# A nanobody against a Streptomyces S1 motif domain-containing protein

Target, an S1 motif domain-containing protein from Streptomyces: MNEGHWERLKSRYPVGARVTGRVKVAFQHGVFLEVDGDPEARVFVDLLSYNPGGTSAGGGLPGVGELVTGVVADRVDRDRQLRVRVGPPWRSSE

Starting nanobody, numbered sequentially along its chain: QVQLQESGGGLVQAGGSLRLSCAASGSITSNDSMGWYRQAPGKQREFVAISYKETLYYAGSVKGRFTISRDNAKNTVYLQMNSLEPEDTAVYYCNVGKNYRMYWGQGTQVTVSA

All structures and binding outcomes here are computed predictions, not measurements.

## CDR3 and the end of CDR2

How does the nanobody substitution p.Tyr100Asn affect binding?

Prediction: Binding suffers, so the starting design remains the running best. In CDR3, Tyr100 rests against the target's Arg22, Val23, Lys24, Glu34 and Gly65, and hydrogen-bonds to Glu34. The mutant cannot be placed reliably on the target, probably because asparagine lacks the reach and broad surface of the ring.

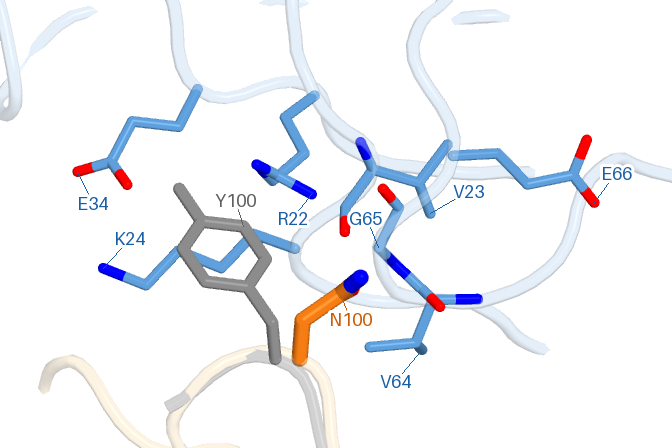
The p.Tyr100Asn mutant laid onto the earlier pose, with the old side chain gray, the new one orange and target residues, including Arg22, Lys24 and Glu34, blue. Only one of the repeated predictions is pictured each time, with dashes for its possible hydrogen bonds; the description keeps to bonds found in a majority of the models.

Does p.Tyr58Asp make the nanobody bind better?

Prediction: Yes, binding improves, and this mutant becomes the running best. Either residue at this CDR2 position only grazes the target's His29, while the nanobody's Tyr52 loses its packing against target Lys24. These contacts do not explain the gain.

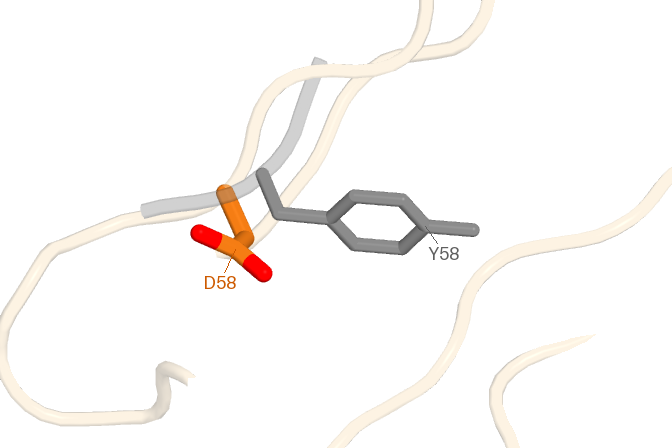
Close-up of p.Tyr58Asp, with no target residue near enough to draw.

## Tyrosines 52 and 100

Does p.Tyr52Leu change binding at all?

Prediction: Yes, it weakens it sharply. Tyr52, in CDR2, lies against the target's Val25 and Phe32, and with leucine no dependable pose emerges. Leucine is hydrophobic too, so this patch may need the flat ring or its hydroxyl as well.

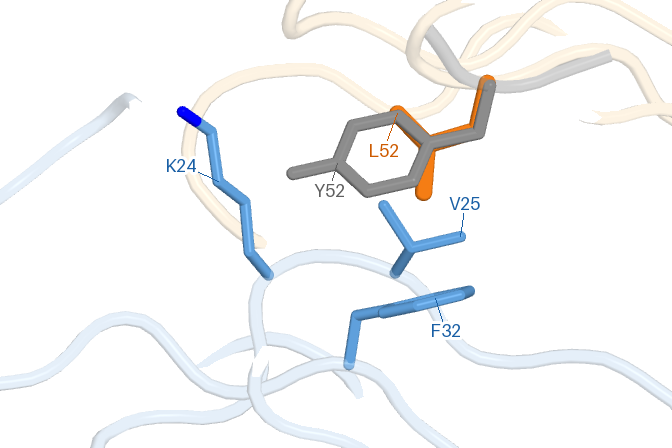
The p.Tyr52Leu mutant laid onto the earlier pose, beside target Lys24, Val25 and Phe32.

What is the effect of p.Tyr100Asp?

Prediction: Strongly unfavourable, with no trustworthy model of the complex. In the running best, Tyr100 covers target Arg22, Val23 and Lys24 and hydrogen-bonds to Glu34. Aspartate might seem suited to the two basic residues, but it is short and could be repelled by Glu34.

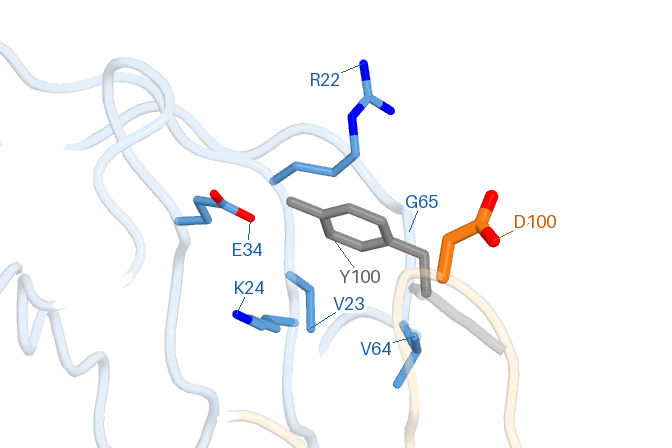
The p.Tyr100Asp mutant laid onto the earlier pose, near target Arg22, Lys24 and Glu34.

Is binding any better with p.Tyr100Ile?

Prediction: No, it is far worse, and the pose is uncertain. Isoleucine offers a nonpolar surface to the same target strand but cannot hydrogen-bond to Glu34. Together with asparagine and aspartate, it suggests that the site favors tyrosine's combination of a ring and a polar tip.

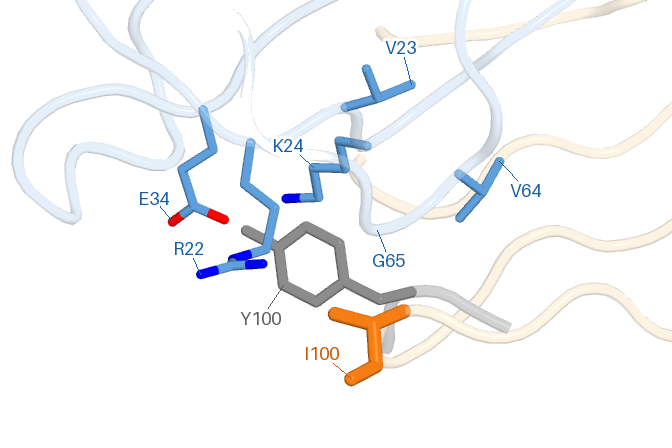
The p.Tyr100Ile mutant laid onto the earlier pose, near target Arg22, Val23, Lys24 and Glu34.

Does p.Tyr52His make any difference?

Prediction: Yes, binding falls steeply, and no convincing pose is found. Histidine keeps an aromatic ring, but a smaller and more polar one, which probably covers the target's Val25 and Phe32 less well than tyrosine does.

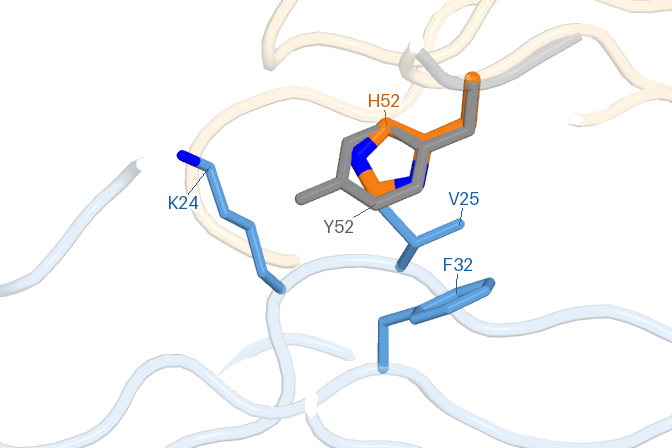
The p.Tyr52His mutant laid onto the earlier pose, beside target Lys24, Val25 and Phe32.

## CDR1 and positions 57 and 58

How does p.Ser33Gly affect binding?

Prediction: Binding suffers badly. Ser33, in CDR1, sits against the target's Val25, whereas the mutant has no reliable placement. Glycine removes the side chain and frees the backbone, so the cost may come from lost packing, a looser loop or both.

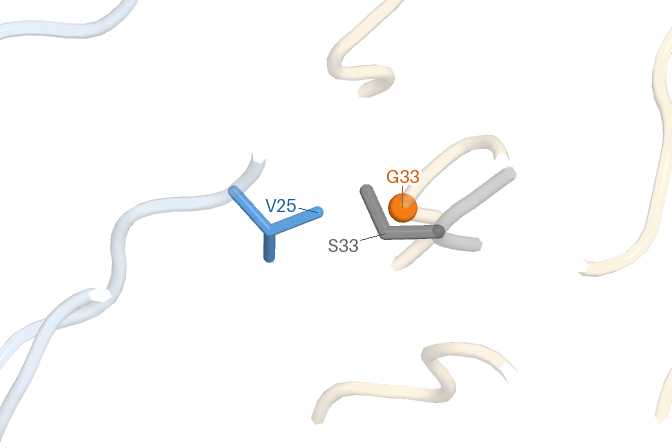
Close-up of p.Ser33Gly with target Val25.

Does p.Asp58Arg improve binding?

Prediction: No, binding stays about the same, and the running best keeps Asp58. Arginine, like aspartate, only brushes the target's His29. Since reversing the charge matters so little, the earlier gain may owe more to removing tyrosine than to adding an acid.

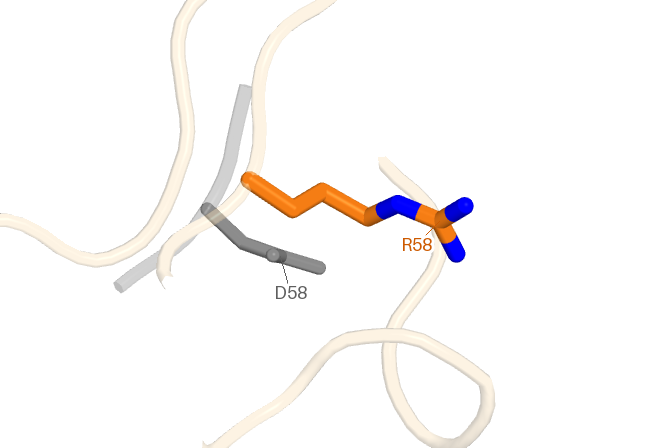
Close-up of p.Asp58Arg, with no target residue within drawing range.

Does p.Tyr57Asp do anything to binding?

Prediction: Yes, it weakens it. Tyr57, in CDR2, nestles against the target's Phe27, His29 and Phe32, while the mutant's position on the target is uncertain. A short, charged side chain that prefers water is probably a poor partner for this aromatic cluster.

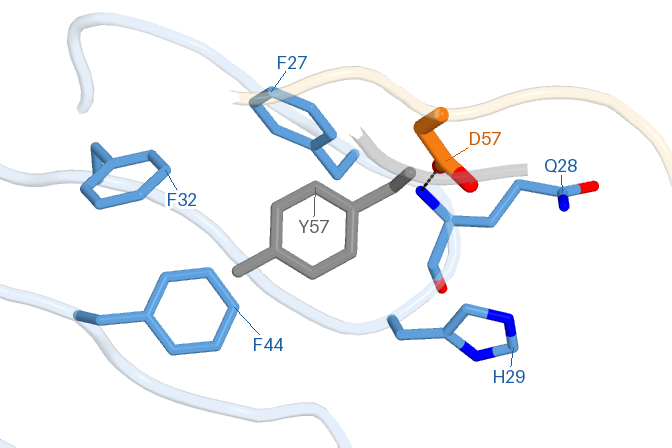
Close-up of p.Tyr57Asp with target residues including Phe27, His29 and Phe32.

## The middle of CDR2

What does p.Lys53Phe do to binding?

Prediction: Binding improves, and this mutant is the new running best. Lys53 hydrogen-bonds to the backbone of target Pro39, whereas phenylalanine lies against target Glu40 and Arg42. Charged residues have nonpolar stems that a ring can cover, which may account for the gain. Elsewhere, the nanobody's Tyr52 regains its packing on target Lys24, and its Tyr57 loses contact with target His29.

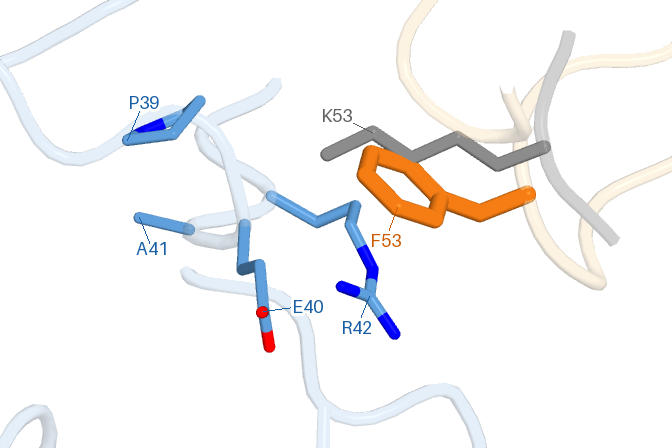
Close-up of p.Lys53Phe with target Pro39, Glu40, Ala41 and Arg42.

Does the nanobody bind better with p.Thr55Ser?

Prediction: Yes, binding goes up, and the substitution joins the running best. Thr55 makes only glancing contact with the target's Phe32 and Gln81, but serine hydrogen-bonds to Gln81. Shedding the methyl group may let the hydroxyl turn toward that partner. The gain comes even though the nanobody's Tyr100 stops packing against target Gly65.

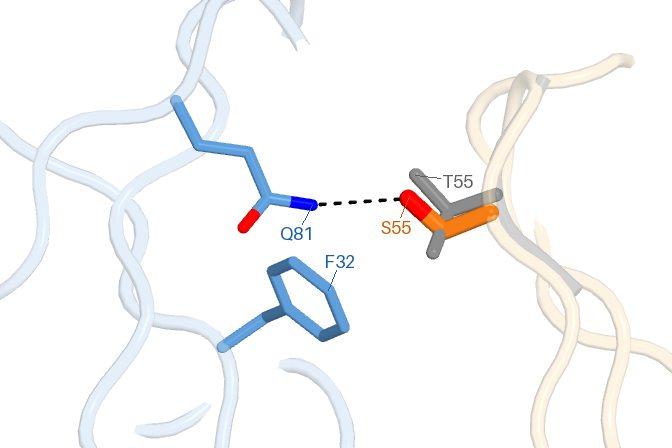
Close-up of p.Thr55Ser with target Phe32 and Gln81.

Does p.Phe53Asp alter binding?

Prediction: Yes, it weakens it, so Phe53 stays. Aspartate trades the ring's packing on target Glu40 and Arg42 for a salt bridge to Arg42, and the nanobody's Ser55 gains a hydrogen bond to that arginine. However, the nanobody's Glu54 loses its own salt bridge to Arg42. The new ion pair thus seems merely to replace an old one, at the price of the packing.

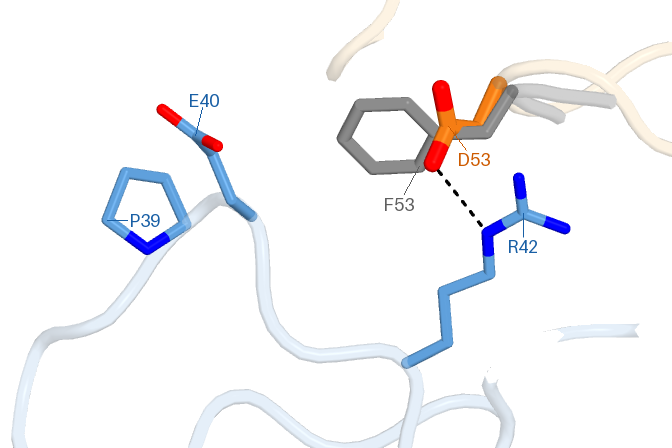
Close-up of p.Phe53Asp with target Pro39, Glu40 and Arg42.

## Large side chains in CDR2 and CDR3

What is the effect of p.Tyr52Arg?

Prediction: Strongly unfavourable, leaving no dependable pose. In the running best, Tyr52 hydrogen-bonds to target Lys24 as well as resting on Val25 and Phe32. Arginine is long enough, but it probably fits that nonpolar patch poorly and brings a positive charge near the lysine.

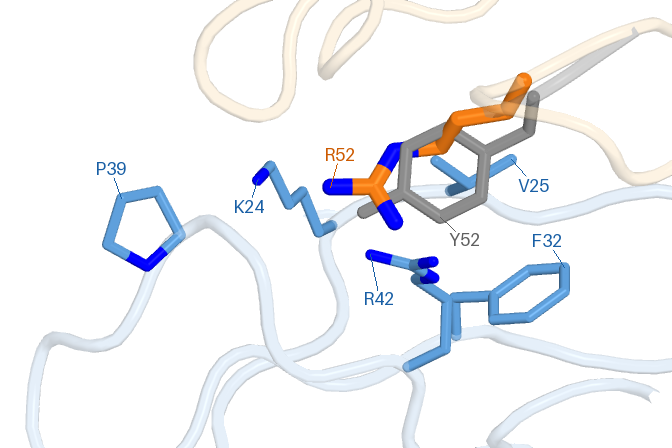
The p.Tyr52Arg mutant laid onto the earlier pose, with target residues including Lys24, Val25 and Phe32.

Does p.Tyr57Trp strengthen binding?

Prediction: No, the mutant binds worse. Tyrosine contacts the target's Phe27 and Phe32, while tryptophan keeps Phe27 and reaches His29 and Phe44 but gives up Phe32. The backbone hydrogen bond between the nanobody's Asp58 and target His29 also disappears. The larger ring may displace the loop, costing more than its new contacts supply.

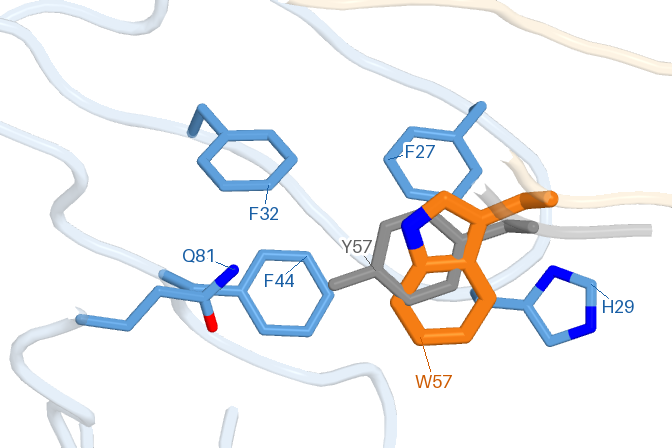
Close-up of p.Tyr57Trp with target residues including Phe27, His29, Phe32 and Phe44.

Does p.Arg101Phe matter for binding?

Prediction: Yes, it weakens it greatly, and the mutant cannot be positioned with confidence. Arg101, in CDR3, scarcely meets the target's Val64, so direct contacts do not explain the loss. It may instead help shape the loop that presents Tyr100 and Met102.

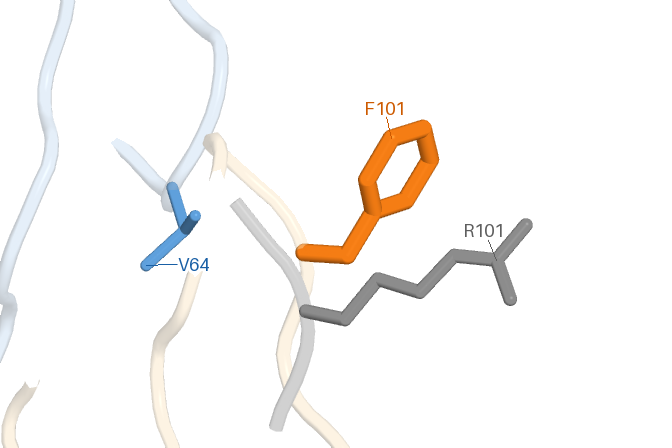
Close-up of p.Arg101Phe with target Val64.

How does p.Tyr52Asn affect binding?

Prediction: Binding suffers heavily, with no credible pose. Asparagine can form hydrogen bonds, but is probably too short to reach target Lys24 while covering Val25 and Phe32. Like leucine, histidine and arginine, it offers only part of what tyrosine does.

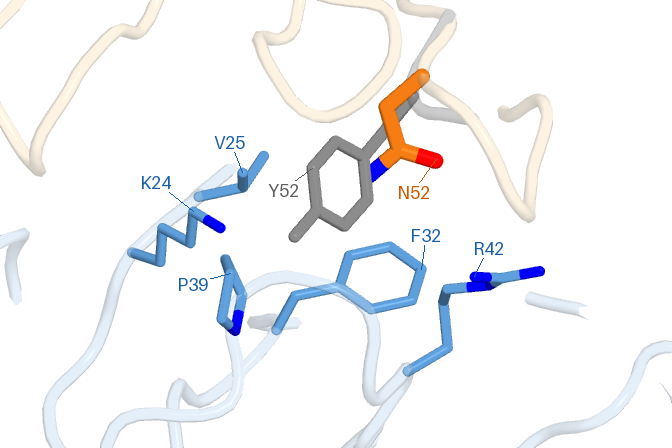
The p.Tyr52Asn mutant laid onto the earlier pose, with target residues including Lys24, Val25 and Phe32.

## The interface as a whole

The best design overall carries p.Lys53Phe, p.Thr55Ser and p.Tyr58Asp. It is predicted to bind far better than the starting nanobody, with moderate confidence in the modelled interface.

Final nanobody: QVQLQESGGGLVQAGGSLRLSCAASGSITSNDSMGWYRQAPGKQREFVAISYFESLYDAGSVKGRFTISRDNAKNTVYLQMNSLEPEDTAVYYCNVGKNYRMYWGQGTQVTVSA

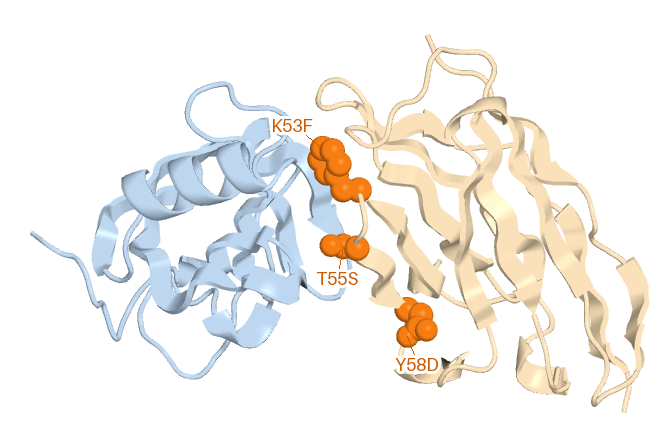
The whole final complex, with the target pale blue, the nanobody pale orange and the side chains that differ from the start as orange spheres.

The predictions favor three tyrosines in the nanobody. Tyr52 covers target Val25 and Phe32 and hydrogen-bonds to Lys24, Tyr57 meets target Phe27 and Phe32, and Tyr100 spans target Arg22 to Lys24 and hydrogen-bonds to Glu34. The nanobody's Phe47 and Ile50 also pack against target Phe27, and its Met102 against target Val64, though these three are untested.

Around this core, the predictions favor phenylalanine at nanobody position 53, against target Glu40 and Arg42, and serine at 55, bonding to target Gln81. The neighbouring Glu54 already supplies a salt bridge to target Arg42. At nanobody position 58, aspartate does better than tyrosine and arginine does about as well, so charge seems unimportant there.

They disfavor every replacement tried for the three tyrosines, whether smaller, charged or bulkier, along with aspartate at 53, glycine at 33 and phenylalanine at 101. The last is a reminder that a residue with little direct contact is not necessarily free to change.